Mutating a nanobody against Ribonuclease VapC

The target is the bacterial Ribonuclease VapC: MAIIADAGGVYGLLNRRDSAHAKLRAAVEQARDRIVIPAPVLGEIDYLLRARIGTQALLRFLSDVQIGAFNVEPLTTNDLERCSALMAKYSNLDLGLNNASVVAIAERLHSRRILTVDERDFRAVVPSSGKPFRLLPADDSPG

The starting nanobody, numbered sequentially along its chain, is: QVQLQESGGGLVQAGGSLRLSCAASGNISGFFYTGWYRQAPGKEREFVAAIFWDGSTKYADSVKGRFTISRDNAKNTVYLQMNSLKPEDTAVYYCASDFRLYWGQGTQVTVSS

Folding the sequences together gives this model.
Amino acid sequence: MAIIADAGGVYGLLNRRDSAHAKLRAAVEQARDRIVIPAPVLGEIDYLLRARIGTQALLRFLSDVQIGAFNVEPLTTNDLERCSALMAKYSNLDLGLNNASVVAIAERLHSRRILTVDERDFRAVVPSSGKPFRLLPADDSPG
Amino acid sequence: QVQLQESGGGLVQAGGSLRLSCAASGNISGFFYTGWYRQAPGKEREFVAAIFWDGSTKYADSVKGRFTISRDNAKNTVYLQMNSLKPEDTAVYYCASDFRLYWGQGTQVTVSS
């Protein structure tokens, strides 16, 4: 089951100073599957890495995409139709395209595992499977 | 908290072979990937090879077919077998773990013509 990542999950994974870094890293290592990033999320990753760390952090991230440490998943027209439906259904959350694309890609890839530090939206959304998402690292027991 | 230490570097004639080792303080089988990078004088550090949690591998085009990355979980070590070495392979070789967040100190490889 692939891990679908939002920008906050990727950013915290790649920032050693982030308070969630150690838990995000442990969750990825324990999950033992590919990390998938919806293509619209790249813009937010670009902003967070360049603004908060520096351009070299973005270049390192892009090199990791190139070697396959992250898989960037493009959206199809059907995915965008699903995003529109999700944003309309969850208008009370002000669900944006980035979070909607995480949900749509997770549904299409049959994954319920989300790498994120933003629990609000992903707790509230009910996937098409009817089963709640497992949010990494929050749903991993610390032990 | 993760500590990595390279060894096995040295001077070798072109066409020769060397085996680099990267010993880890943590459980290397738990890493998402471990990679080798190299830096020649005056150049940027560049990717050489990686081995992922599932045993799959990735190589830079410049070393494909000549270098082999492998992992021995019992010895907690990742290896880079370097065959058919060329003067262009001369560099400091670094191992790095998971997203380039943890680095070793490097080992010098010098290939003489």
């Amino acid at each position: 089951m692939a891990i679908i990542a939002d920008a906050g999950g990727v950013y915290g994974l790649l920032n050693r100073r982030d308070s969630a870094h150690a838990k995000l890293r442990a969750a990825v290592e324990q999950a033992r599957d590919r990390i998938v990033i919806p293509a619209p999320v790249l813009g937010e990753i670009d902003y967070l890495l360049r603004a908060r760390i520096g351009t070299q952090a973005l270049l390192r991230f892009l090199s990791d995409v190139q070697i396959g440490a992250f898989n960037v998943e493009p959206l199809t027209t059907n995915d965008l139709e699903r995003c529109s439906a999700l944003m309309a259904k969850y208008s009370n959350l002000d669900l944006g395209l980035n979070n909607a694309s995480v949900v749509a890609i997770a549904e299409r890839l049959h994954s319920r595992r989300i790498l994120t530090v933003d629990e609000r939206d992903f707790r509230a959304v009910v996937p098409s499977s009817g089963k709640p998402f497992r949010l990494l690292p929050a749903d991993d027991s610390p032990g | 908290q993760v500590q990595l230490q390279e060894s096995g570097g040295g001077l070798v004639q072109a066409g020769g072979s060397l085996r680099l080792s990267c010993a880890a303080s943590g459980n290397i089988s738990g890493f998402f990937y471990t990679g080798w990078y190299r830096q020649a004088p005056g150049k940027e550090r560049e990717f050489v090879a990686a081995i992922f949690w599932d045993g799959s591998t990735k190589y830079a085009d410049s070393v494909k077919g000549r270098f082999t990355i492998s992992r021995d979980n019992a010895k907690n070590t990742v290896y880079l077998q370097m065959n058919s070495l060329k003067p262009e392979d001369t560099a400091v070789y670094y191992c790095a773990s998971d997203f380039r967040l943890y680095w070793g100190q490097g080992t010098q490889v010098t290939v003489s013509s």

All structures and binding outcomes here come from computation, and none has been measured.

The first variant carries F52L in the binder's CDR2, where phenylalanine rests against target residues I67, G68 and A69. Predicted affinity goes down. Leucine reaches only G68, and new contacts elsewhere, with the target's E29 and L14, do not compensate. The broad ring probably covers this nonpolar patch better than a branched chain can.

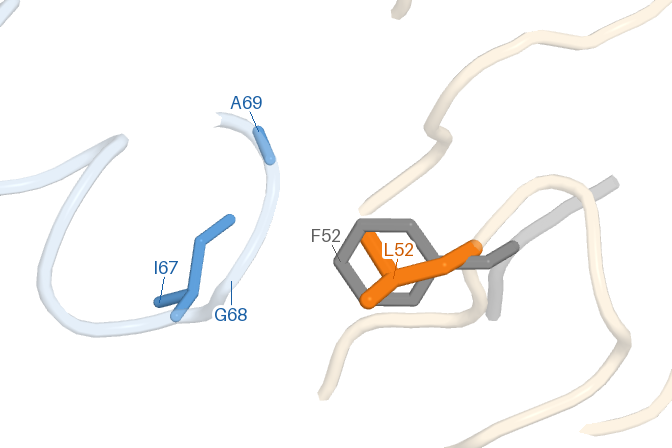
F52L is shown with the old side chain in gray, the new one in orange, and target residues I67, G68 and A69 in blue. In every panel, a dashed line is a polar contact in that particular model; only those that persist from model to model count as bonds in the text.

The next variant combines F32T, F52V and Y102F. In the parent, F32 of CDR1 lies against the target's V28, I35 and A69, F52 covers target residues 67 to 69, and Y102 of CDR3 packs against and hydrogen-bonds to target R25. The binder is expected to hold the target far less avidly. T32 retains only A69, V52 hardly reaches the target, and F102 lacks the hydroxyl for the hydrogen bond. Any of these losses could contribute.

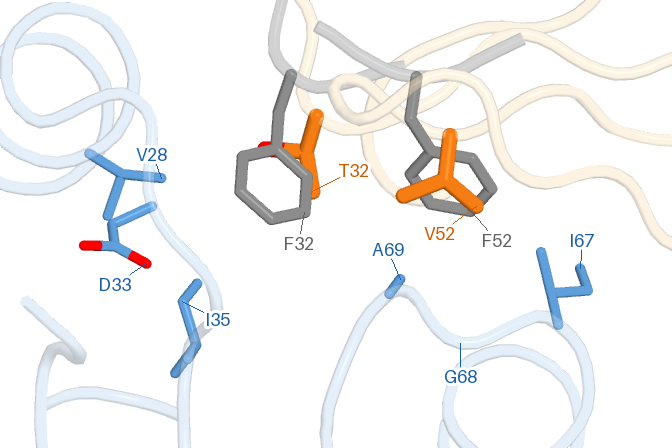
F32T and F52V are shown with target residues V28, D33, I35, I67, G68 and A69.

W53N replaces a CDR2 tryptophan that leans on the target's R32 and D33. The modelled complex seems more loosely bound. N53 still touches R32 and adds a backbone hydrogen bond to it, but D33 is lost, and the binder's neighboring F52 lets go of target I67. One hydrogen bond apparently cannot replace a large ring lying across this loop.

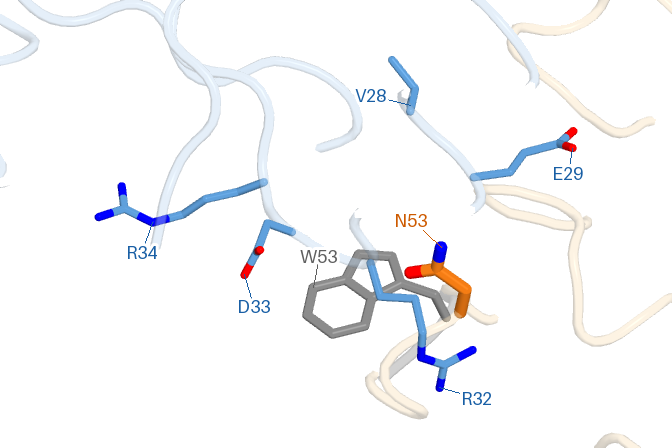
W53N is shown with target residues V28, E29, R32, D33 and R34.

Y33H changes a CDR1 tyrosine that hydrogen-bonds to the target's D64 and packs against its I67 and A69. When it is introduced, the complex is predicted to be weaker. Histidine keeps only A69. Although it too can donate a hydrogen bond, it is probably too short to bridge the nonpolar patch and the aspartate.

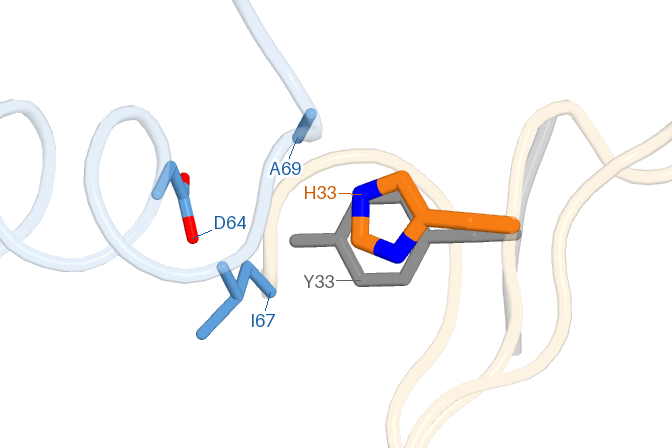
Y33H is shown with target residues D64, I67 and A69.

L101Q falls in CDR3, where leucine touches the target's R16 and bonds to it through the binder's backbone. Computed affinity goes up. Glutamine keeps that bond, adds hydrogen bonds to the backbone of target L14 and R16, and packs against target L14 and H21. The binder's Y102 also picks up target R16 and H21, while its R100 bonds to target S63. An amide likely suits this spot because it can pair with exposed backbone groups, which leucine's side chain cannot. This variant becomes the parent.

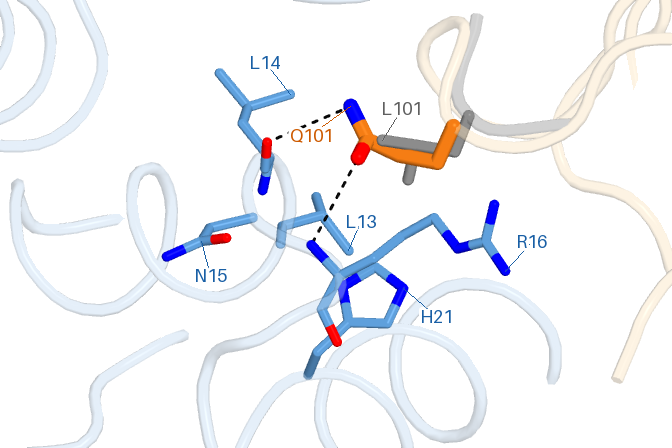
L101Q is shown with target residues L13, L14, N15, R16 and H21.

F52L is now made in the new parent, whose F52 still covers the target's I67, G68 and A69. The prediction is that the binder may well bind less avidly. Leucine again touches only G68, and the binder's F99 loses target V28 and I35. The same result in two backgrounds strengthens the case that this site needs the ring.

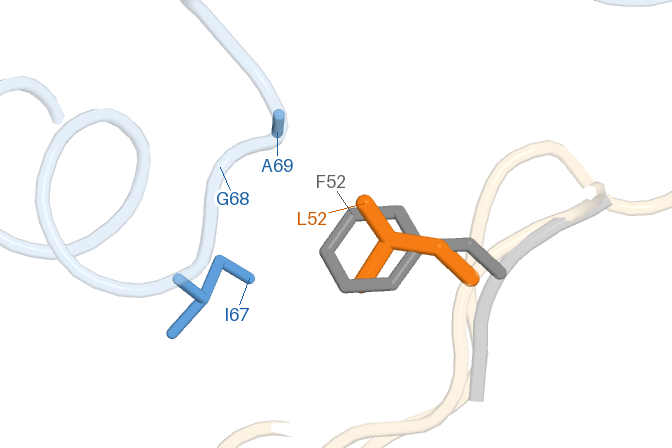
F52L in the L101Q background is shown with target residues I67, G68 and A69.

The following variant joins F52L with F99M and Y102G. Besides the F52 patch, this involves CDR3's F99, which nestles among target L13, L14, V28, I35, A69 and F70, and Y102, which contacts target R16, H21 and R25. The complex seems far more loosely bound in the prediction. No reliable binding arrangement emerges, so there are no new contacts to read. Removing three aromatic anchors together plausibly costs too much packing.

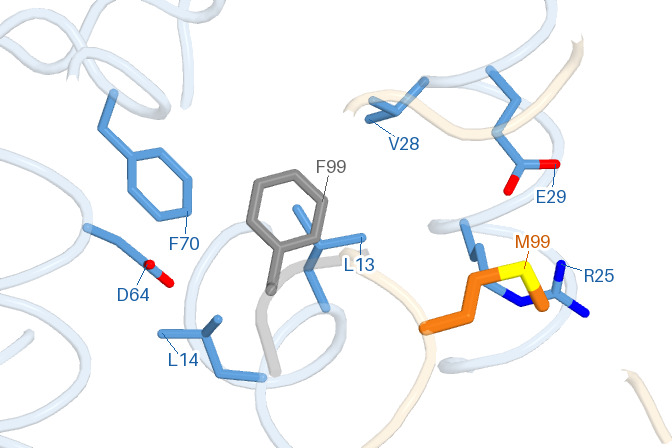
F99M is shown with target residues L13, L14, R25, V28, E29, D64 and F70, with the variant laid onto the parent's pose.

Next come S29V, D98R and F99L together. The binder's S29 makes a backbone hydrogen bond to target R32, its D98 touches target R25 and lies near the similarly charged E29, and its F99 fills the hydrophobic pocket. The predicted complex is much weaker, and the binder cannot be placed with confidence. Reversing the charge at 98 might look helpful beside target E29, but it also risks repulsion from target R25. These mutations cannot be judged separately.

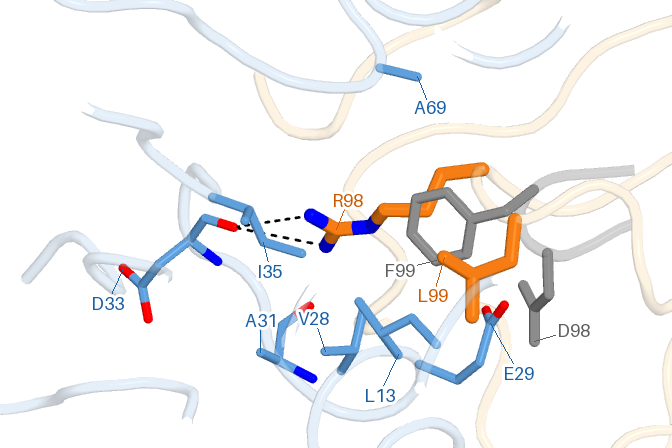
F99L and D98R are shown with target residues L13, V28, E29, A31, D33, I35 and A69.

F99M alone changes the ring that contacts the target's L13, L14, V28, I35, A69 and F70. Predicted affinity drops sharply. Methionine retains L13, L14 and F70 but misses the other three, and the binder's Q101 loses its packing against target H21. Being hydrophobic appears insufficient here: the pocket seems to need the breadth and rigidity of a ring.

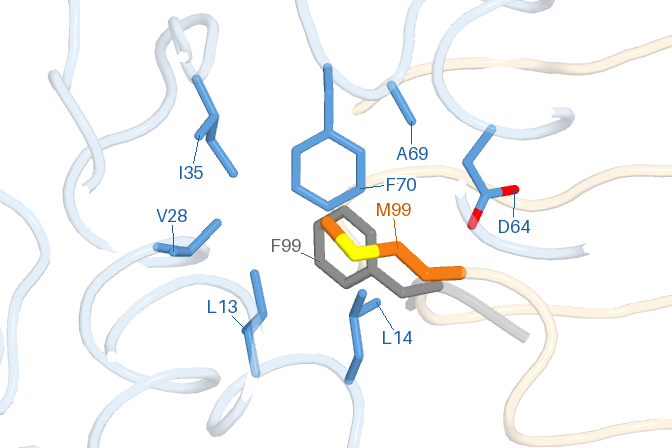
F99M is shown with target residues L13, L14, V28, I35, D64, A69 and F70.

G30N adds a side chain to a CDR1 glycine that only grazes the target's E29 and R32. The binder is expected to bind about as before. Asparagine is just as peripheral, which probably explains the indifference, and the parent keeps its glycine.

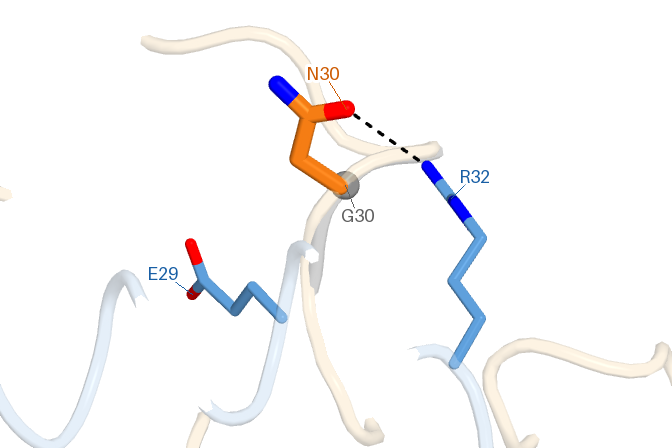
G30N is shown with target residues E29 and R32.

Another variant brings together I28T, F32Y and W53Y. The binder's I28 has no stable contact, its F32 sits against target V28, I35 and A69, and its W53 against target R32 and D33. The computed complex seems more tightly bound. Y32 hydrogen-bonds to the backbone of target D33 and I35, while Y53 keeps the tryptophan's packing and gains hydrogen bonds with target R32 and the backbone of R34. T28 only brushes target E29. The binder's N27 gains a backbone bond to target R25 as its S29 loses the one to R32. Tyrosine plausibly helps by adding a hydroxyl while preserving a ring, though no mutation can be credited alone. All three pass into the parent.

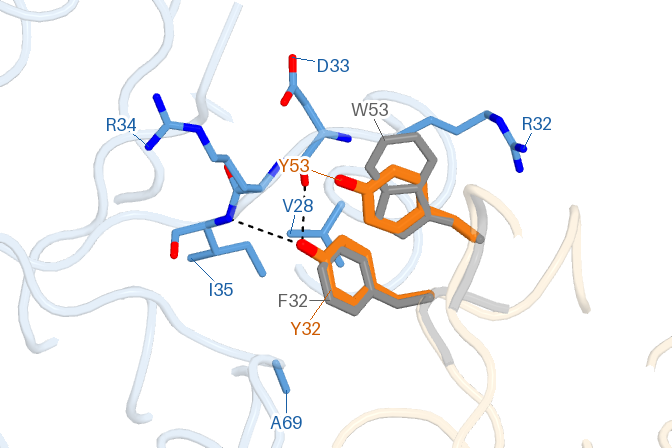
F32Y and W53Y are shown with target residues V28, R32, D33, R34, I35 and A69.

R100Q alters a CDR3 arginine that formed a salt bridge with target D64 in the starting design, but in the current parent only packs against target R60. When it is introduced, the predicted complex is tighter. Glutamine keeps that packing and hydrogen-bonds to D64 and to the backbone of R60. A neutral amide may fit better because it can engage the aspartate without placing a positive charge beside the target's arginine. R100Q is carried forward.

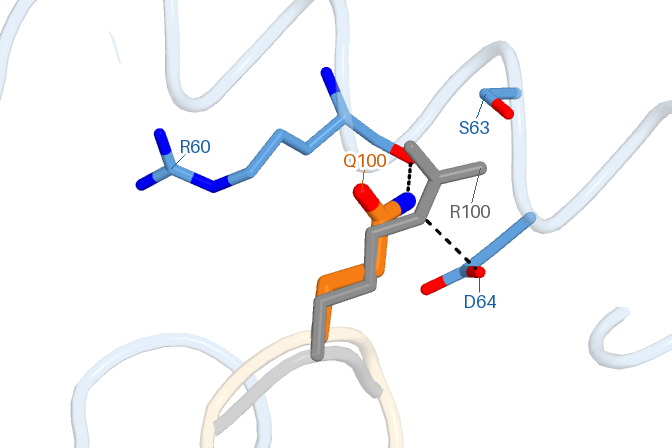
R100Q is shown with target residues R60, S63 and D64.

Y53R replaces the tyrosine that lies over target R32 and D33 and hydrogen-bonds with target R32 and R34. Computed affinity falls steeply. Arginine abandons these partners for the target's E29, and the binder's Y32 loses its hold on target D33. The likely costs are the missing ring and a positive charge at a loop that already holds two arginines.

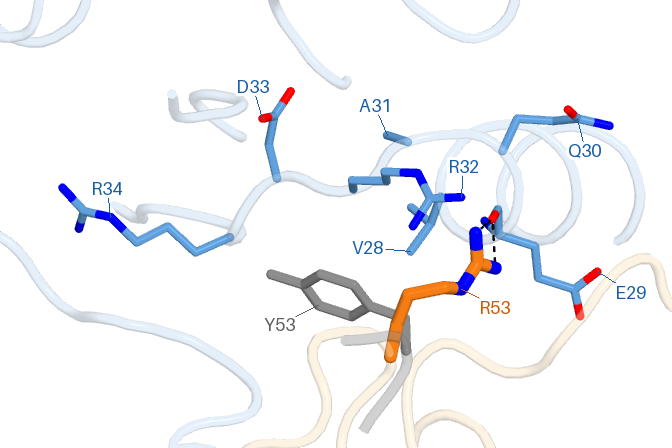
Y53R is shown with target residues V28, E29, Q30, A31, R32, D33 and R34.

F99E puts a carboxylate in place of the ring surrounded by target L13, L14, V28, I35, A69 and F70. The binder is predicted to bind far less avidly, and no trustworthy pose is found. Burying a charge among nonpolar side chains is generally costly, and here it probably compounds the loss of the ring.

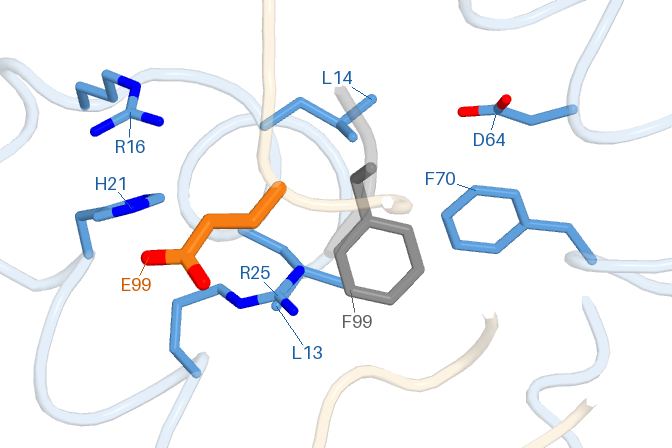
F99E is shown with target residues L13, L14, R16, H21, R25, D64 and F70.

Y32D, Y53L and Y102K together replace three binder tyrosines. Y32 contacts target V28, D33, I35 and A69, Y53 contacts target residues 32 to 34, and Y102 contacts target R16, H21 and R25. The modelled complex seems far more loosely bound. D32 scarcely meets the target, L53 packs against target V28 and R32 without hydrogen bonds, and K102 brings a like charge near target R16. A new salt bridge from the binder's D54 to target R34 does not rescue it. Lost packing, lost bonds and repulsion may all play a part.

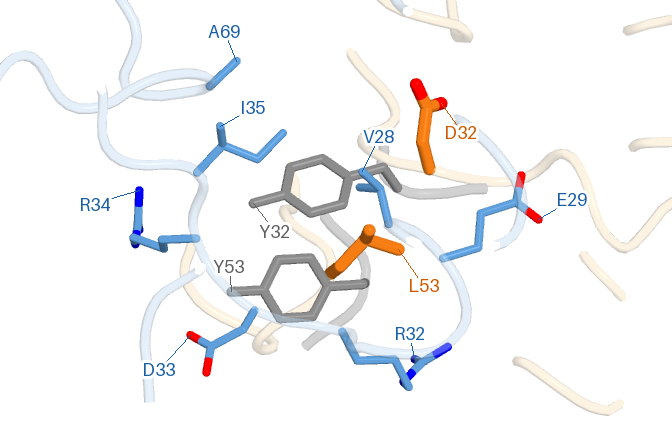
Y32D and Y53L are shown with target residues V28, E29, R32, D33, R34, I35 and A69.

The best design overall carries I28T, F32Y, W53Y, R100Q and L101Q, and is predicted to bind far better than the start, with a confidently modelled interface. Its sequence is: QVQLQESGGGLVQAGGSLRLSCAASGNTSGFYYTGWYRQAPGKEREFVAAIFYDGSTKYADSVKGRFTISRDNAKNTVYLQMNSLKPEDTAVYYCASDFQQYWGQGTQVTVSS

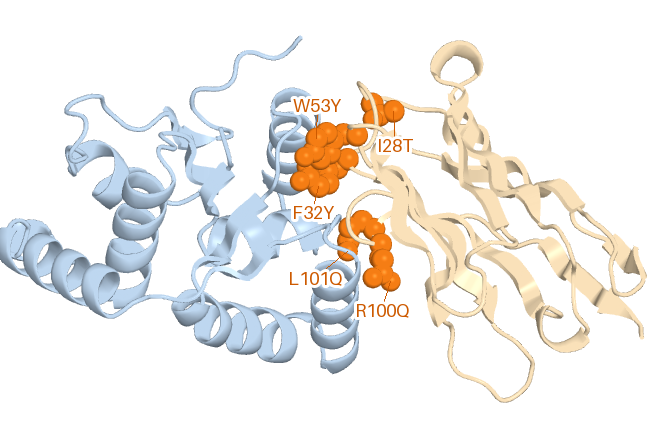
The whole final complex is shown with the target in pale blue, the binder in pale orange, and side chains that differ from the start as orange spheres.

Against this target, the predictions favor an aromatic core. Binder position 99 wants phenylalanine in the pocket around target L13, L14, V28 and F70. Position 52 wants phenylalanine over target residues 67 to 69, and position 33 a tyrosine that reaches target D64. Tyrosines at binder positions 32, 53 and 102 combine packing with hydrogen bonds, although the evidence for 32 and 102 comes only from combined mutations.

Around that core, the predictions favor neutral hydrogen-bonding groups that can reach the target's backbone, notably glutamine at binder positions 100 and 101. Position 30 tolerates asparagine. They disfavor trading the rings for smaller or more flexible side chains, placing a charge in the hydrophobic pocket, and putting positive residues next to the target's arginines.